# Substitution analysis of a nanobody against Sjogrens syndrome scleroderma autoantigen 1

The starting design is a 122-residue nanobody (VHH) modelled along an exposed strand of its target, Sjogrens syndrome scleroderma autoantigen 1 from Thermoproteaceae. All structures and binding effects described here are computed predictions, not measurements.

Target sequence: MDPVKKIAQLVRAGATLTAYTCPACGTVLVRLKTGELYCANCERTVVLVKTEEEAQQALEIVQLREVRRIVFDKILQLGREIEKLSASEMVDHLRSMSLLIDIYERLSRLHGEGQRQQPKSPS

Starting nanobody sequence: EVQLVESGGGLVQPGGSLRLSCAASGFTFGLSAMSWVRQAPGKGLEWIGEIYTNGGTNYNPSLKSLVTISRDNSKNTLYLQMNSLRAEDTATYYCTADRGGVWAADYRLFYWGQGTTVTVSS

Folding the sequences together gives this model.
């Protein structure tokens, strides 16, 4: 998709233009409602950091978000499989789903507590 | 500790030339794409260009004839050569480094420096 058109769509959806540009391609970065900076040309979230400590903190948030997404996908997979099982066949699925839902809730609490804002300027 | 330290800024007359340096430490310089961006007073960031690990470059088309980006991997140093400077080139100049690493497919992480200021004035 044309980056200019994609930026327009994102702004209509609540993103805002920023004073930042993507270091890789120069496209203006938009700030999503989540607070993240996004490059529509690279189609990636851009994180700007000054130190390795900041980089590690940002990566922990991203990694927890990725783990949470994987856990949710597994819950959905087990749910779809249950449609095909009798009550006697689904016990192991239900046990696994119970554990995954608990993990998902724990990850959701950590994700909310670990949310970080991008810096507003390069200095 | 990752550091990007820009230097070489200062006062220069219109029509002059200037070479900025960016000293990098704390990461594997030769494996990182590097870039220059600038910010004029009261304005947003303007991308100047990027240099890849193999030395290939990609420039902002409006600046392409005025700037040259180079790197010396043996010195962990990135350079920006600017020629025929004008008052509109007055800005703080920043270098950036693509950290690399693929922790999540949807993310890119960039280090950036503190900046060096160039003033073009008669």
């Amino acid at each position: 998709m044309d980056p200019v058109k994609k930026i327009a769509q994102l702004v209509r959806a609540g993103a805002t233009l920023t004073a930042y540009t993507c270091p890789a391609c120069g496209t203006v970065l938009v700030r999503l409602k989540t607070g993240e900076l996004y490059c529509a040309n690279c189609e990636r979230t851009v994180v700007l950091v000054k130190t390795e400590e900041e980089a590690q903190q940002a990566l922990e948030i991203v990694q927890l978000r990725e783990v949470r997404r994987i856990v949710f996908d597994k819950i959905l997979q087990l749910g779809r499989e249950i449609e095909k099982l009798s009550a006697s066949e689904m016990v192991d699925h239900l046990r696994s789903m119970s554990l995954l839902i608990d993990i998902y809730e724990r990850l959701s609490r950590l994700h909310g507590e670990g949310q970080r804002q991008q810096p507003k300027s390069p200095s | 500790e990752v550091q990007l330290v820009e230097s070489g800024g200062g006062l220069v007359q219109p029509g002059g030339s200037l070479r900025l340096s960016c000293a990098a430490s704390g990461f594997t310089f030769g494996l990182s794409a590097m870039s220059w961006v600038r910010q004029a007073p009261g304005k947003g960031l303007e991308w100047i260009g990027e240099i890849y690990t193999n030395g290939g470059t990609n420039y902002n088309p409006s600046l392409k004839s005025l700037v040259t980006i180079s790197r010396d991997n043996s010195k962990n140093t990135l350079y920006l050569q600017m020629n025929s400077l004008r008052a509109e080139d007055t800005a703080t100049y920043y270098c950036t480094a693509d950290r690399g690493g693929v922790w999540a497919a949807d993310y890119r992480l960039f280090y950036w420096g503190q900046g060096t200021t160039v003033t073009v004035s008669s």

Numbering is sequential along each chain and follows no antibody scheme. Binder residues D106 to W112, running from CDR3 into the framework, pair with the target strand through backbone hydrogen bonds to T45, V47 and V49. On one side, binder W103, Y107, L109 and Y111 face the target helix that carries E52 to R65. On the other, binder S35, W47, E50, T96 and F110 gather around the target loop containing P23 and A24.

Each variant is compared with the parent sequence, meaning the best design up to that point. All substitutions are in the binder.

## CDR3 along the target strand and helix

Y107→Q replaces a tyrosine that hydrogen-bonds to target E36 and R65 and rests against T45 and V62. The substitution is a predicted loss for binding. The variant cannot be placed reliably, but glutamine plausibly lacks the reach and flat surface that let tyrosine combine polar and nonpolar contacts.

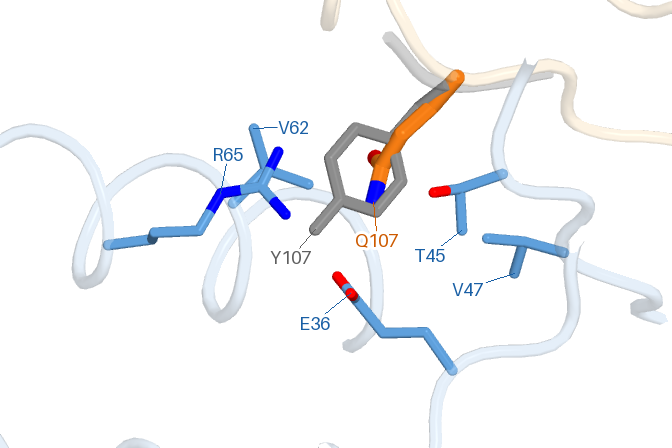
Y107→Q, with the old side chain in gray, the new one in orange, and target E36, T45, V62 and R65 in blue. Each close-up shows one of several predicted models, with close polar atoms joined by dashes; the text goes by what most predictions agree on, which may be fewer bonds.

F110→V exchanges a ring that sits among target P23, A24, V46 and L48, at a position whose backbone pairs with V47 and V49. This variant is expected to bind more weakly than the parent sequence. Its pose is uncertain, though valine is probably too short to span the space between loop and strand.

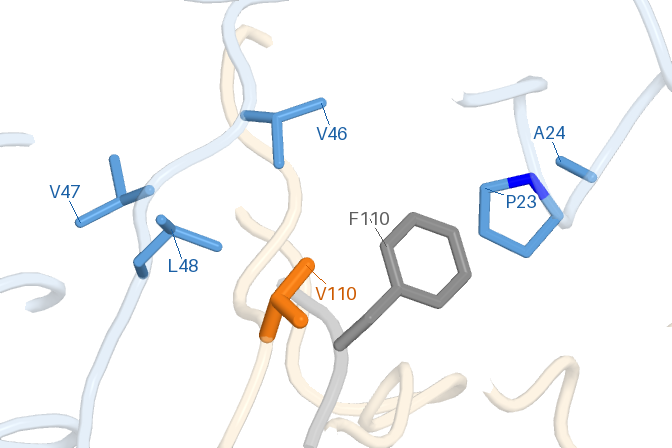
F110→V beside target P23, A24, V46 and L48.

F110→H puts an imidazole in place of the phenyl ring in the same nonpolar pocket. Against the parent sequence, the computed outcome is strongly negative for binding. No dependable structure emerges. Histidine is also flat, but burying its polar nitrogens likely carries a cost.

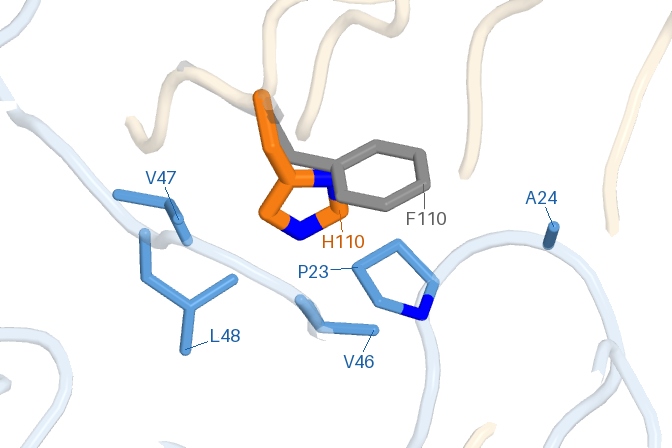
F110→H laid onto the parent's pose, with target P23, A24, V46 and L48.

A104→F enlarges a residue that only grazes V62 on the target helix. The variant is predicted to bind about as tightly as the parent sequence, so alanine stays. The new ring lies against target V62, Q63 and E66, and the contacts do not explain why this added surface brings no benefit.

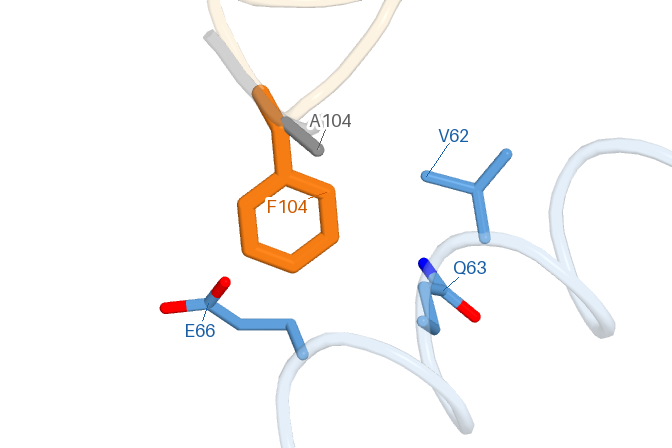
A104→F next to target V62, Q63 and E66.

F110→N substitutes a small amide for the ring that bridges the target loop and strand. In the model, this is a large loss for binding. The new contacts are unresolved, but asparagine would be expected both to underfill the pocket and to bring polar atoms into it.

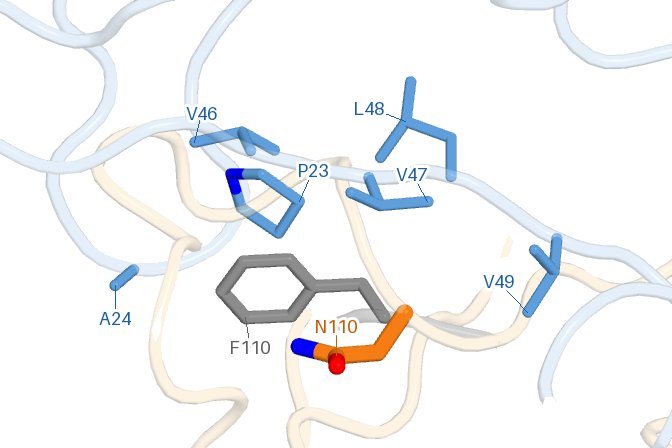
F110→N superimposed on the parent's pose, with target P23, A24 and V46 to V49.

Y107→K places a flexible, positively charged chain where tyrosine links target E36 and R65. Predicted binding is weaker than for the parent sequence. No trustworthy pose is obtained. Lysine could in principle pair with E36, but it may be repelled by R65 and, like glutamine, offers no ring to lay against V62.

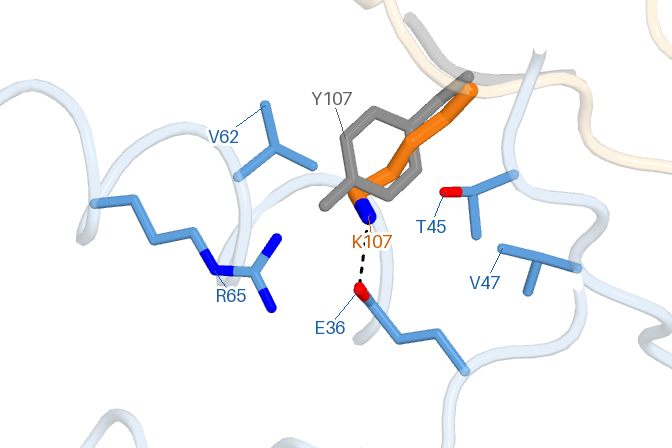
Y107→K among target E36, T45, V62 and R65.

R108→P alters a residue that leans on target R44 and forms backbone hydrogen bonds with T45 and V47. The computed effect on binding is strongly negative relative to the parent sequence. The geometry is undetermined, but proline has no backbone NH to donate and restricts the chain, so it probably disrupts the strand pairing.

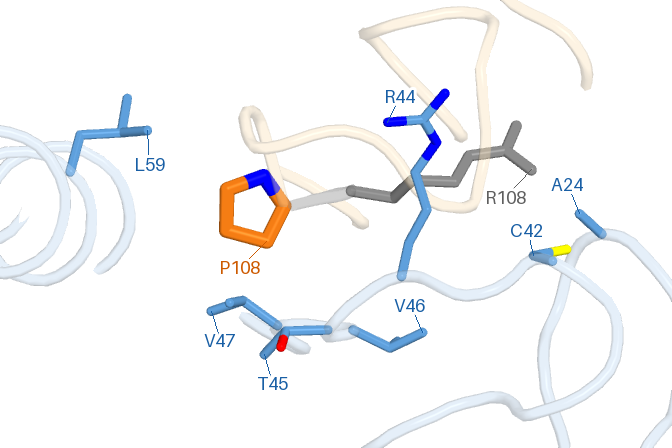
R108→P overlaid on the parent's pose, with target R44, T45, V46 and V47.

R108→I puts a branched hydrocarbon in place of the same arginine alongside target R44. This variant is modelled to bind less tightly than the parent sequence, again without a reliable pose. Isoleucine keeps the backbone NH, which may explain why it costs less than proline, while the remaining loss suggests that the arginine side chain also contributes.

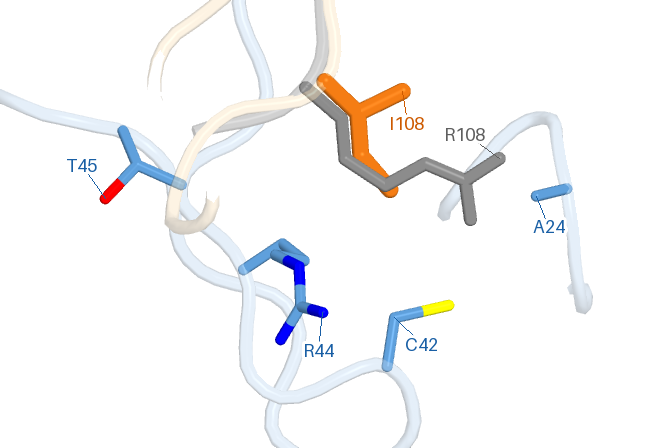
R108→I near target A24, C42, R44 and T45.

F110→W introduces a larger aromatic group where phenylalanine meets target P23, A24, V46 and L48. The prediction is a large loss for binding. With no firm placement of the variant, a reasonable inference is that the indole is too bulky to fit while the neighbouring backbone stays paired.

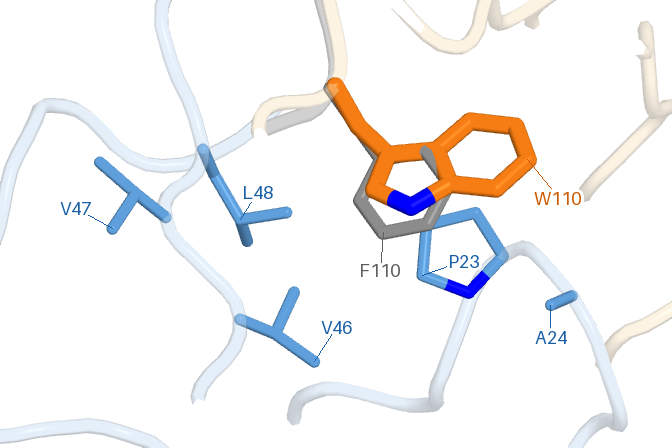
F110→W with target P23, A24 and V46 to L48.

W103→F reduces the size of an aromatic residue lying against L59 and Q63 of the target helix. This variant is predicted to bind more strongly than the parent sequence and takes its place. F103 keeps the L59 contact and touches V62 instead of Q63, while binder Y107 gains packing against target R65. The smaller ring may let this part of CDR3 settle more comfortably on the helix.

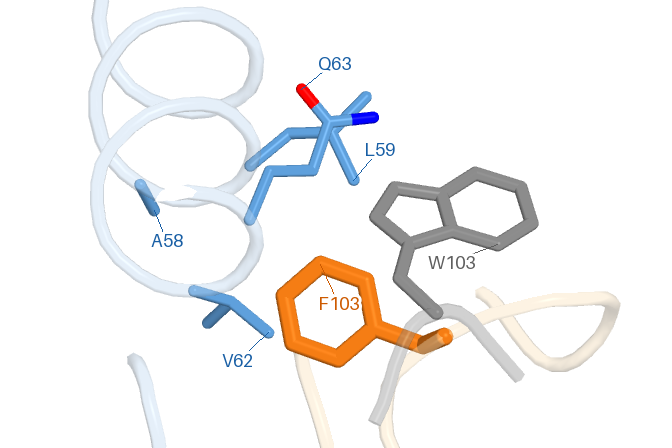
W103→F alongside target A58, L59, V62 and Q63.

## Around the target's P23 loop

F110→M, made in the parent that now carries F103, swaps the ring between the target loop and strand for a flexible nonpolar chain. The computed outcome is strongly negative for binding. The variant's contacts cannot be assigned with confidence, but the result suggests that hydrophobicity cannot stand in for the ring's shape and rigidity.

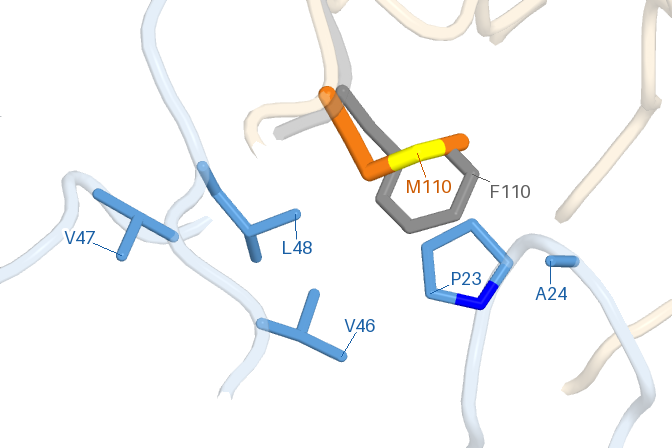
F110→M amid target P23, A24, V46 and L48.

E50→Y changes a CDR2 glutamate that touches target A24. The variant is expected to bind more tightly than the parent sequence, and the substitution is carried forward. Tyrosine contacts both P23 and A24, and these nonpolar target residues probably suit an aromatic face better than a carboxylate, which is costly to remove from water.

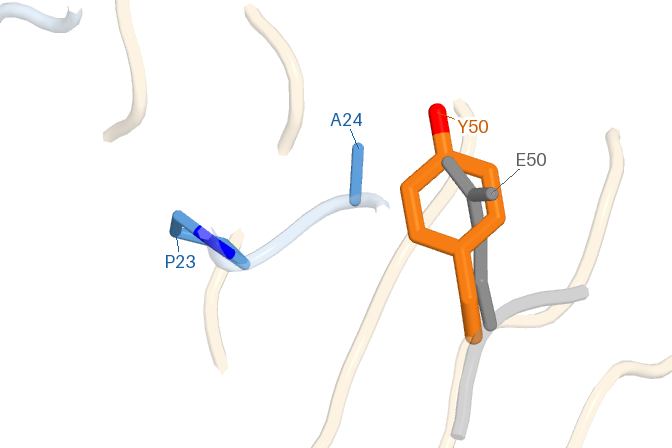
E50→Y beside target P23 and A24.

T96→F, added to W103→F + E50→Y, replaces a threonine at the base of CDR3 that contacts target P23. This is a predicted gain for binding, and the variant becomes the parent sequence. F96 reaches target L48 as well as P23. Elsewhere, binder V37 now meets target T21, and binder W112 packs further against V49 and K50. The ring likely fills space that threonine leaves open between loop and strand.

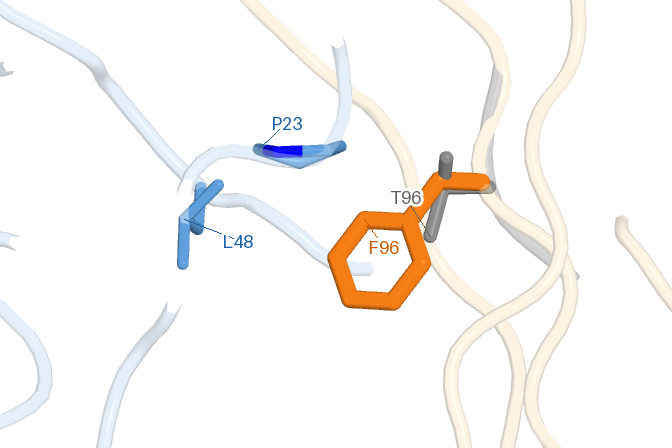
T96→F with target P23 and L48.

F110→I sets a branched aliphatic residue in place of the ring contacting target P23, A24, V46 and L48. Predicted binding is far weaker than for the parent sequence, so phenylalanine is retained. Isoleucine preserves the backbone pairing and the contacts with P23, V46 and L48, but misses A24, and binder V37 loses target T21. Incomplete filling of the pocket is a plausible cause, although these modest changes do not fully explain so large a drop.

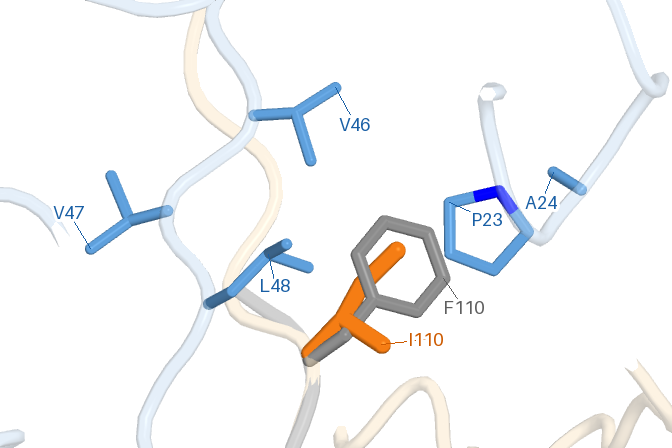
F110→I among target P23, A24, V46, V47 and L48.

## Where the target strand meets the helix

Y111→R replaces a tyrosine that lies against target V49 and A55 and hydrogen-bonds to E52. The computed outcome is flat for binding, leaving the parent sequence unchanged. Arginine keeps V49, gives up A55 and forms a salt bridge with E52. Target R65 gains a salt bridge with binder D106 and packing from binder Y107, while binder V37 parts from target T21. These gains and losses appear to cancel.

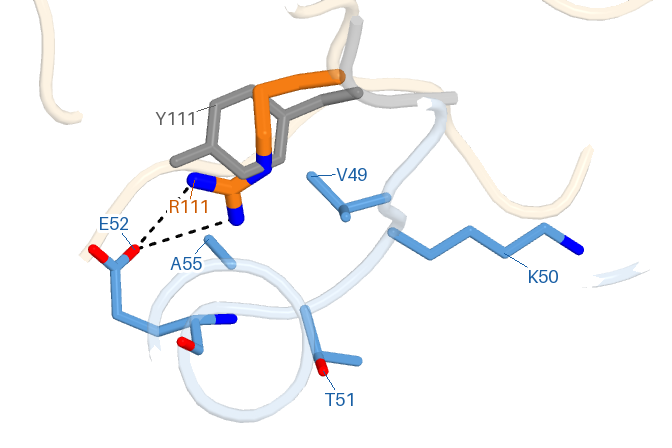
Y111→R near target V49, K50, E52 and A55.

## The interface as a whole

The best design is E50→Y + T96→F + W103→F. It is predicted to bind far more strongly than the starting design, and its interface is modelled with moderate confidence.

Final nanobody sequence: EVQLVESGGGLVQPGGSLRLSCAASGFTFGLSAMSWVRQAPGKGLEWIGYIYTNGGTNYNPSLKSLVTISRDNSKNTLYLQMNSLRAEDTATYYCFADRGGVFAADYRLFYWGQGTTVTVSS

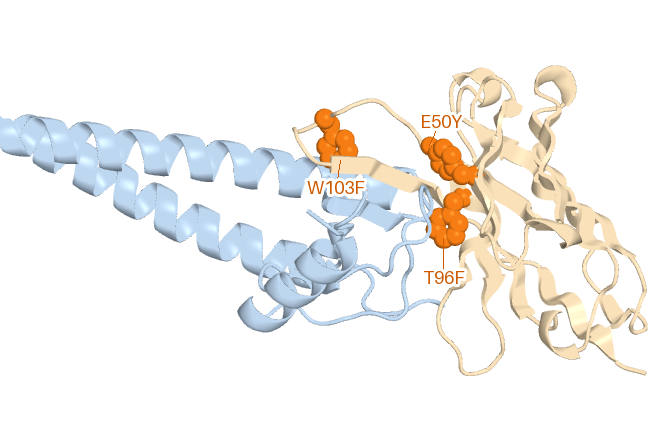
The final complex, with the target in pale blue, the binder in pale orange, and the side chains from E50→Y + T96→F + W103→F as orange spheres.

The predictions favor a binder that pairs its backbone with target T45, V47 and V49 and covers the flanking surfaces with well-fitted aromatic side chains. Binder position 110 appears especially selective, with phenylalanine preferred to every smaller, larger, polar or flexible replacement tried. Around it, phenylalanine at 96 and tyrosine at 50 suit the target's nonpolar P23 and A24 patch better than threonine and glutamate do.

Along the target helix, the models prefer phenylalanine to tryptophan at binder position 103, and tyrosine to glutamine or lysine at 107, where packing and hydrogen bonding are combined. Position 104 accepts alanine or phenylalanine, and 111 accepts tyrosine or arginine, so an added contact or salt bridge need not improve predicted binding. Position 108 is best left as arginine among the residues tried. Above all, the predictions argue against placing proline there, within the paired strand, and against replacing F110.